# Substitutions in a minibinder for a Pseudomonas DUF3077 protein

The target is a DUF3077 domain-containing protein from Pseudomonas.

Target sequence: MNNNKPEFCTLNRFFSVRTDISPEDVLAQTSDLLRCATSTAYEAADNLRGSQRDHAMSVMHLVEMAQAMVDGLLDRKQAECLN

Starting binder sequence: SKEEEIKEFRKLQKLILKIMKEMVQVMKNTKDKKMNEKFKSAIEGLRSQIQGISKALLKEHPEEAEELLEFEEEFEEEFEEIAEEIEEIMAKLS

The predicted pose of the binder on its target:
């Protein structure tokens, strides 16, 4: 019997998948990926102009907002532990 | 509160989708395959992390499961469109 599954498993072939990933670890990995997106958009902006460059600048601004949201969620988890 | 955490998560979902769409627009305008592989990897990774946060919230707030599952369905529908665009872009760079 052959499996006809979509190509959703590509990201997992390089790493062991943990069965119980903590919310804090997921949020931290989200922050790292957002930082990577900003760095790549910054590089792209160097070679773009006008509206094409505006899209790269938009990525950087939107990531900054998303980072604040991720930080807020992490802070709430940590504050719950302190009280 | 628990309700505030779910509302903040939905806002994060929508913002991540907007970031992905903007990254796709950047990808359309660059001819650099290595740079576009980095954008693609980041987009796929962010999708996985959003799914992970959703799963964690389902465990913490089982009473909100209907709302969280609806958000996930809406997120995945928009992501499918993004994924199609990415595949078209990468095929042209090959």
């Amino acid at each position: 019997m052959n499996n006809n599954k979509p190509e959703f498993c590509t990201l997992n072939r390089f790493f062991s998948v943990r069965t119980d990933i903590s919310p804090e670890d997921v949020l931290a990995q989200t922050s790292d990926l957002l930082r990577c997106a900003t760095s790549t958009a910054y590089e792209a902006a160097d070679n773009l102009r006008g509206s094409q460059r505006d899209h790269a600048m938009s990525v950087m601004h939107l990531v900054e907002m998303a980072q604040a949201m991720v930080d807020g969620l992490l802070d709430r988890k940590q504050a719950e532990c302190l009280n | 509160s628990k309700e505030e955490e779910i509302k903040e998560f939905r806002k994060l979902q929508k913002l991540i989708l907007k970031i992905m769409k903007e990254m796709v627009q950047v990808m359309k305008n660059t001819k650099d395959k290595k740079m576009n592989e980095k954008f693609k990897s980041a987009i796929e990774g962010l999708r996985s992390q959003i799914q992970g946060i959703s799963k964690a919230l389902l465990k913490e707030h089982p009473e909100e499961a209907e709302e969280l599952l609806e958000f996930e369905e809406e997120f995945e529908e928009e992501f499918e469109e993004i994924a199609e665009e990415i595949e078209e872009i990468m095929a042209k760079l090959s």

All structures and binding outcomes here are computed, not measured.

## 1. Q25S

The first variant models Q25S, which appears to impair binding severely. In helix 1 of the binder, Gln25 rests against target His55, as does the shorter serine. Elsewhere, binder Ile16 loses contact with target Leu34, and binder Gln49 with target Val26. Serine may cover the histidine less well, though the contacts do not clearly explain so large a loss. The starting design remains the parent.

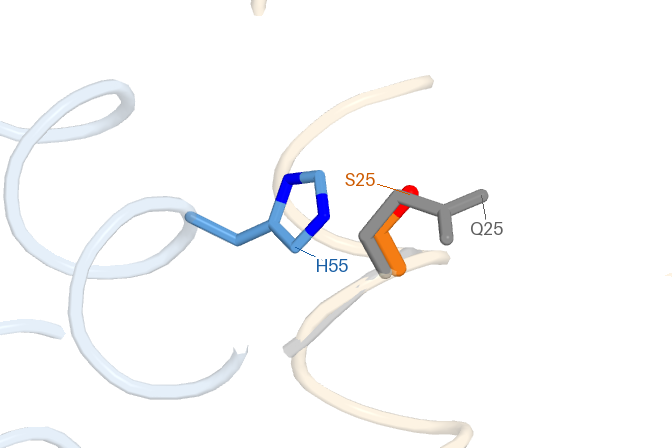
Q25S beside target His55, with the old side chain gray, the new one orange and the target's residues blue. Throughout, dashed lines are the polar contacts of just the one model drawn; the discussion ignores those that don't recur across predictions.

## 2. F9Y

Set against the parent, F9Y is predicted to bind better. Neither ring at this helix 1 position touches the target consistently, and binder Ile16 loses its contact with target Leu34, so the contacts leave the gain unexplained. F9Y is carried forward.

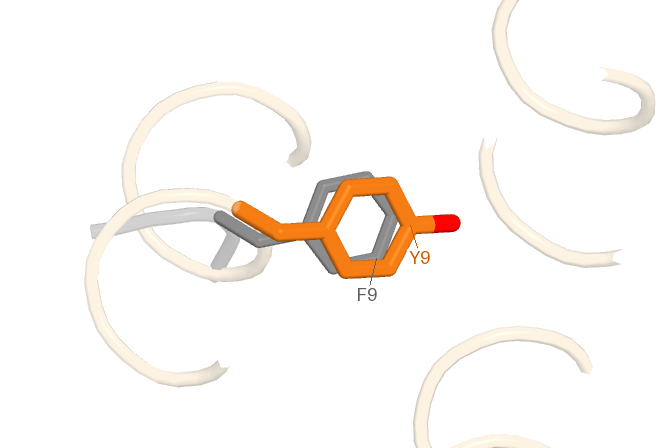
F9Y, with no target residue near enough to draw.

## 3. V26I

With V26I present, the binder's hold is expected to loosen sharply. Valine and isoleucine both meet target His55 and Ala56 from helix 1, and binder Ile16 regains target Leu34. The extra methyl group finds no new partner and may crowd an already snug site. The parent keeps Val26.

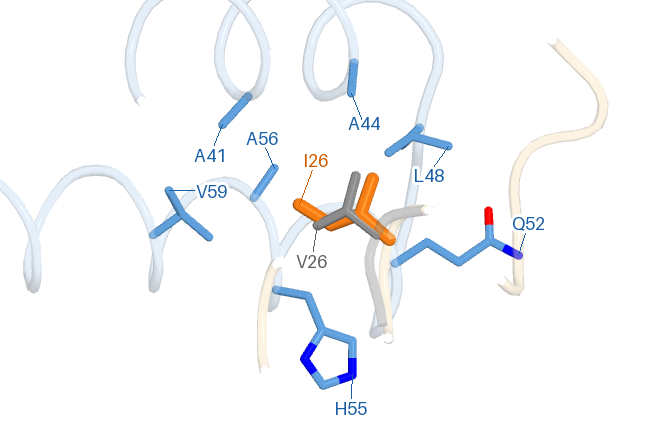
V26I among target Ala44, Leu48, Gln52, His55 and Ala56.

## 4. L12R and F39V

Together, L12R and F39V are predicted to be highly detrimental to binding. In the parent, Leu12 of helix 1 lies against target Ala66, Met69 and Val70, while Phe39 of helix 2 covers target Thr40, Ala41 and Ala44. The variant cannot be placed reliably on the target, so its contacts are unknown. Burying a charge in a nonpolar patch or removing a broad ring could each be responsible. Neither substitution is kept.

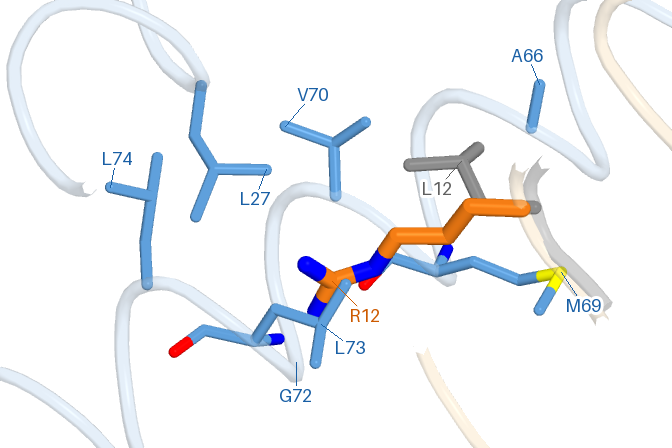
L12R laid onto the parent's pose, near target Ala66, Met69, Val70 and Leu73.

## 5. I19F

Modeling I19F suggests that it greatly weakens binding. Binder Ile19, in helix 1, contacts target Leu62 and Val63; phenylalanine keeps both and also reaches target Ala37 and Val59. More contact need not mean a better fit, and the rigid ring may be too bulky here. Ile19 stays.

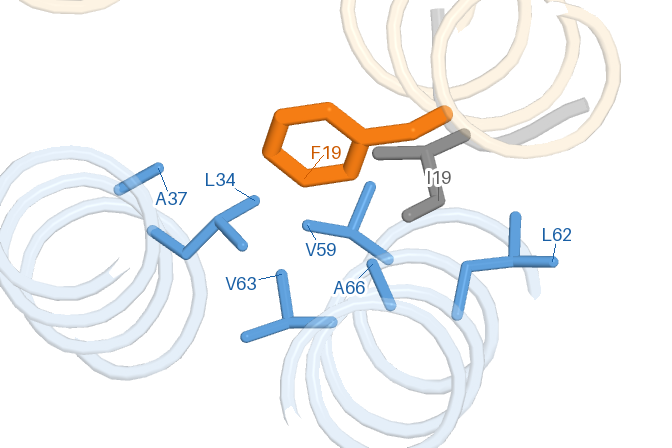
I19F among target Ala37, Val59, Leu62 and Val63.

## 6. L15I and S48L

The variant with L15I and S48L is about equal to the parent in predicted binding. In helix 1, binder Leu15 touches target Leu62, Met65 and Ala66, whereas isoleucine touches Ala66 and Met69, perhaps an even trade of nonpolar contacts. In helix 2, binder Ser48 grazes target Phe14, and leucine finds no lasting partner. The parent is unchanged.

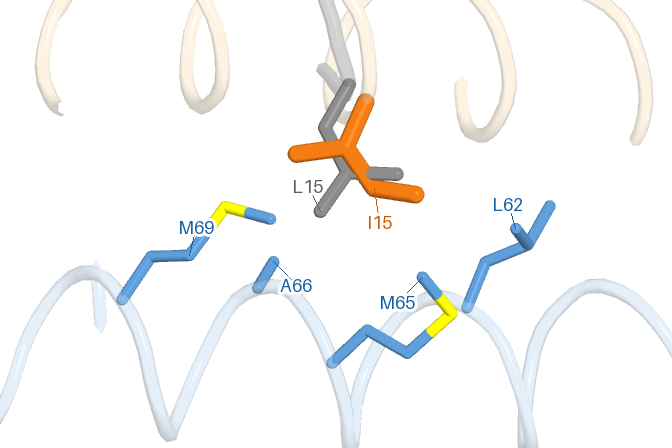
L15I beside target Leu62, Met65, Ala66 and Met69.

## 7. E5W and E60D

With E5W and E60D in place, the modeled grip stays about the same. Binder Glu5 in helix 1 and Glu60 in helix 2 both form salt bridges with target Lys77, although Glu5 also sits near the like-charged target Glu80. Tryptophan instead lies against target Leu27, Leu73, Arg76 and Lys77 and hydrogen-bonds to the Leu73 backbone, while aspartate only brushes target Pro23. New packing may offset the lost salt bridges. Neither substitution is adopted.

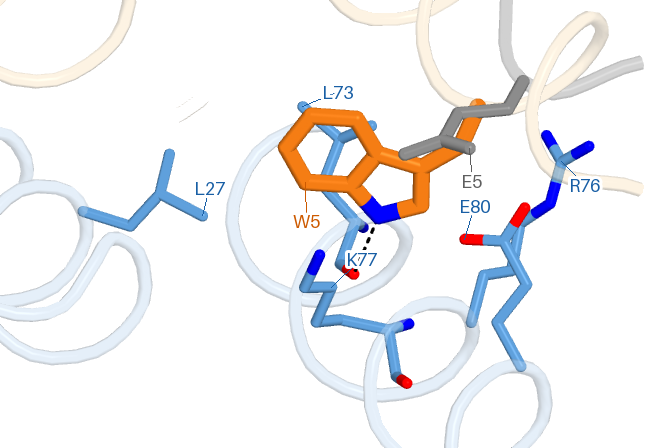
E5W with target Leu27, Leu73, Arg76, Lys77 and Glu80.

## 8. N29G

Relative to the parent, N29G is predicted to benefit binding. Binder Asn29, late in helix 1, leans on target Gln52, while glycine only skims Leu48 and Gln52. The contacts offer no clear cause, though asparagine may fit awkwardly here. N29G joins F9Y in the parent.

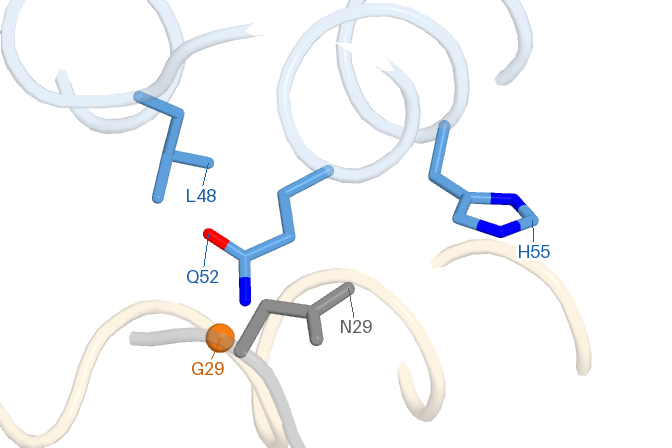
N29G near target Leu48, Gln52 and His55.

## 9. E37A

The model with E37A appears to leave binding unaffected. Neither glutamate nor alanine at this helix 2 position engages the target steadily, which probably explains the tolerance. A salt bridge from binder Lys59 to target Asp20 disappears without evident cost. The parent keeps Glu37.

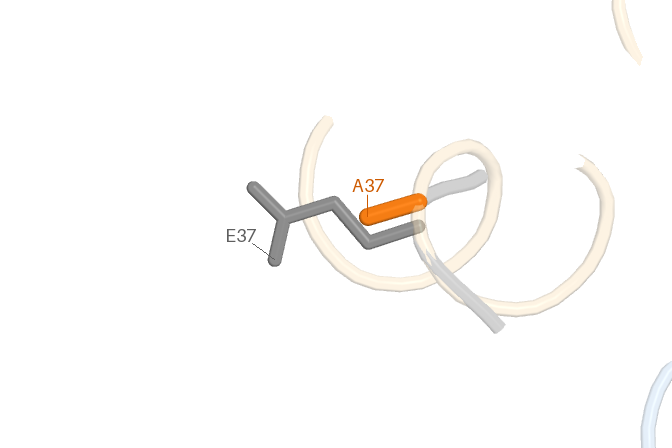
E37A, with no target residue within drawing range.

## 10. K38L

Compared with the parent, K38L shows much the same computed binding. Binder Lys38, in helix 2, forms a salt bridge with target Glu43; leucine gives this up and scarcely reaches target Thr40. The ion pair may be worth little, as is common where water competes for the charges. Lys38 stays.

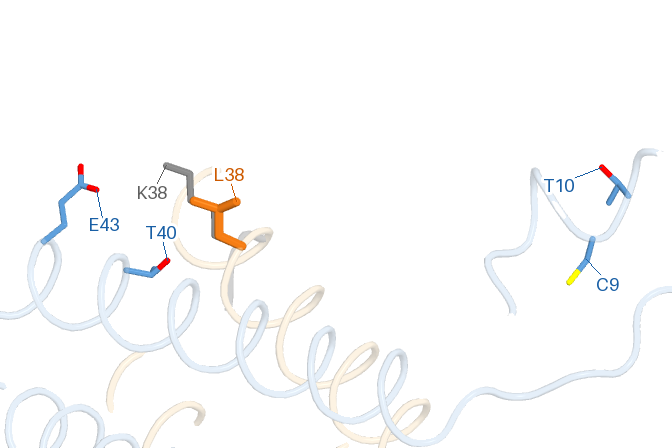
K38L near target Cys9, Thr10, Thr40 and Glu43.

## 11. E4R

Given E4R, the binder is expected to hold about as firmly as before. Glu4, early in binder helix 1, has only glancing contact with target Arg76, and arginine puts a like charge beside it. Binder Ser48 gains contact with target Phe15, while binder Lys59 loses target Asp20. Flexible side chains may soften the repulsion. E4R is not kept.

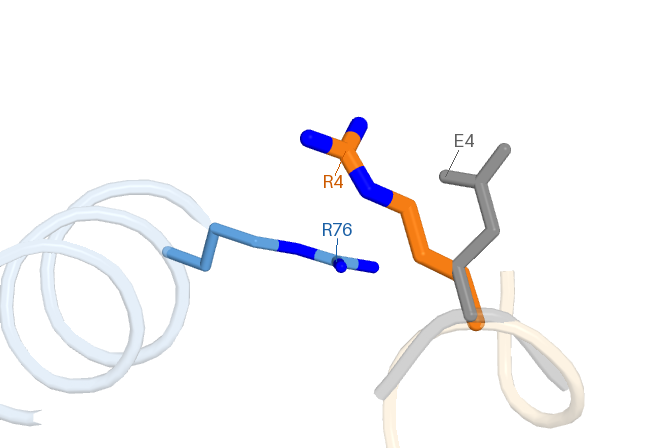
E4R beside target Arg76.

## 12. L12V and E37K

The pair L12V and E37K is predicted to be neutral for binding. Valine retains target Met69 and Val70 but loses Ala66, and binder residue 37 still has no regular partner. Among other shifts, binder Tyr9 reaches target Leu27 and Leu73, possibly compensating for the smaller side chain. The parent is unchanged.

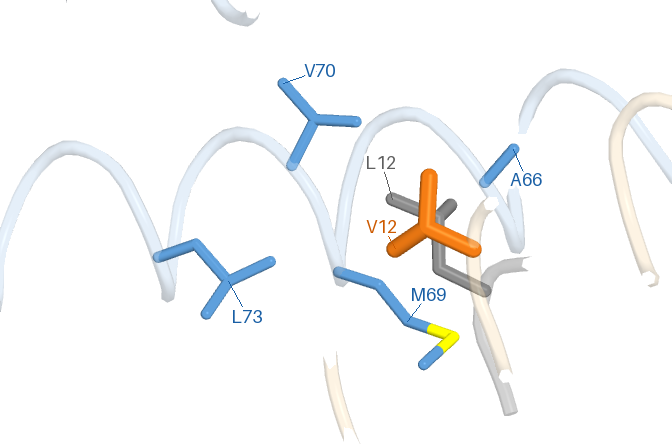
L12V with target Ala66, Met69, Val70 and Leu73.

## 13. E37Q

Here E37Q is modeled, with no apparent effect on binding. Glutamine, like glutamate, makes no sustained target contact, and binder Lys59 again loses target Asp20. Charge at binder position 37 seems to matter little. Glu37 stays.

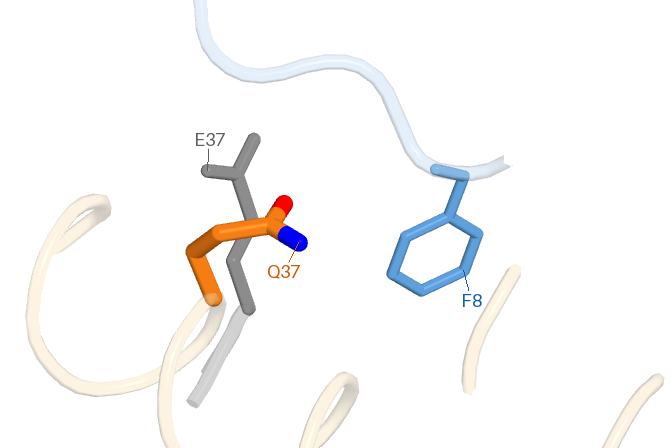
E37Q near target Phe8.

## 14. E4Q

Set beside the parent, E4Q is indistinguishable in predicted binding. Glutamine grazes target Arg76 just as glutamate does, and binder Lys59 loses its bridge to target Asp20. Negative, positive and neutral side chains fare alike at binder position 4, suggesting a peripheral role. Glu4 is retained.

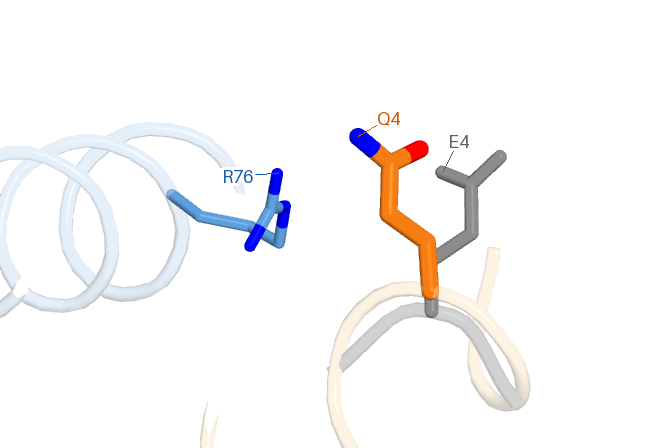
E4Q beside target Arg76.

## 15. S41G and A42Q

With S41G and A42Q present, the binder's hold is predicted to tighten. Neither original helix 2 residue contacts the target consistently, nor does the new glycine. Gln42, however, lies against target Cys36 and Ala37 and hydrogen-bonds to Thr40 and the Cys36 backbone, while binder Gln49 stops packing against target Gln29. Glutamine's reach and amide group offer a plausible explanation, but neither substitution is tested alone. Both are carried forward.

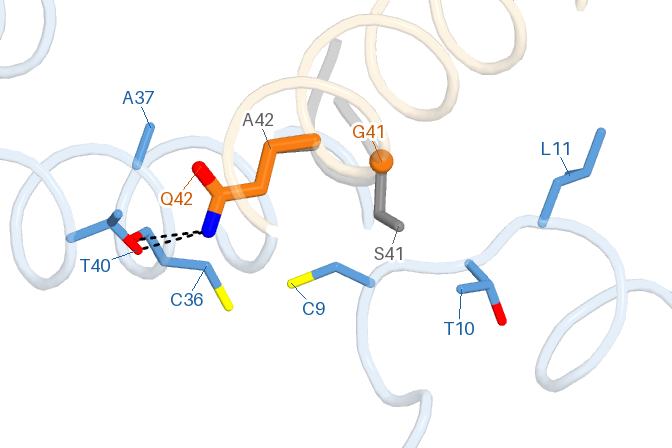
A42Q and S41G near target Cys36, Ala37 and Thr40.

## 16. G29P

G29P is likely neutral for binding, according to the prediction. Proline settles against target Leu48 and Gln52, which glycine only skims. Since rigid proline does as well as flexible glycine, the earlier gain may owe more to removing asparagine than to adding flexibility. The parent keeps Gly29.

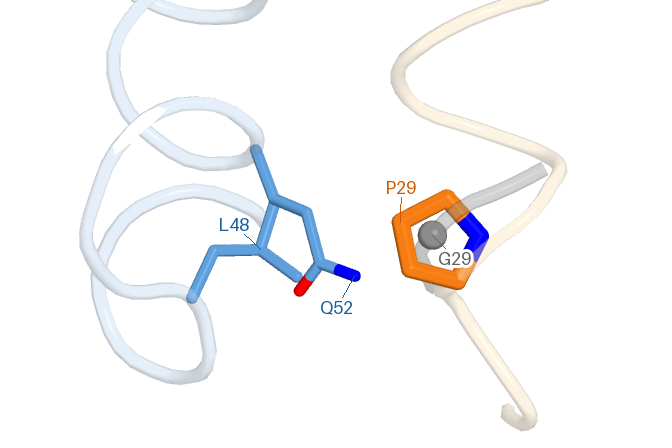
G29P beside target Leu48 and Gln52.

## The final design and what the target wants

The best design carries F9Y, N29G, S41G and A42Q. It is predicted to bind far better than the starting design, with a confidently modeled interface.

Final binder sequence: SKEEEIKEYRKLQKLILKIMKEMVQVMKGTKDKKMNEKFKGQIEGLRSQIQGISKALLKEHPEEAEELLEFEEEFEEEFEEIAEEIEEIMAKLS

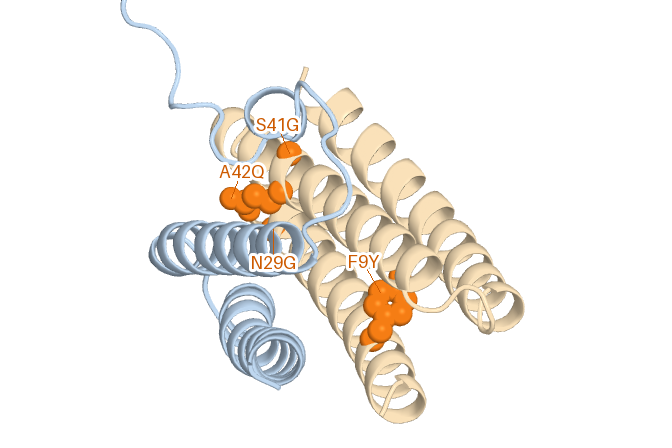
The final complex, with the target pale blue, the binder pale orange and side chains that differ from the start as orange spheres.

The predictions favor a closely fitted nonpolar core across two binder helices. On helix 1, Leu12, Leu15, Ile19, Met23 and Val26 follow the target surface from His55 to Val70, while binder Glu22 and Gln25 supply long polar side chains at target His55. On helix 2, Met35, Phe39, Leu46 and Ile53 cover the target from Val26 to Ala44.

They also favor binder Gln42, hydrogen-bonded to target Cys36 and Thr40, in combination with Gly41. Glycine or proline is preferred to asparagine at binder position 29, and tyrosine to phenylalanine at position 9, for reasons the contacts do not settle. Binder positions 4 and 37 tolerate varied charge, and the salt bridges at 5, 38 and 60 appear replaceable.

The predictions argue against enlarging binder Ile19 or Val26, shortening Gln25 to serine, or combining arginine at position 12 with valine at 39.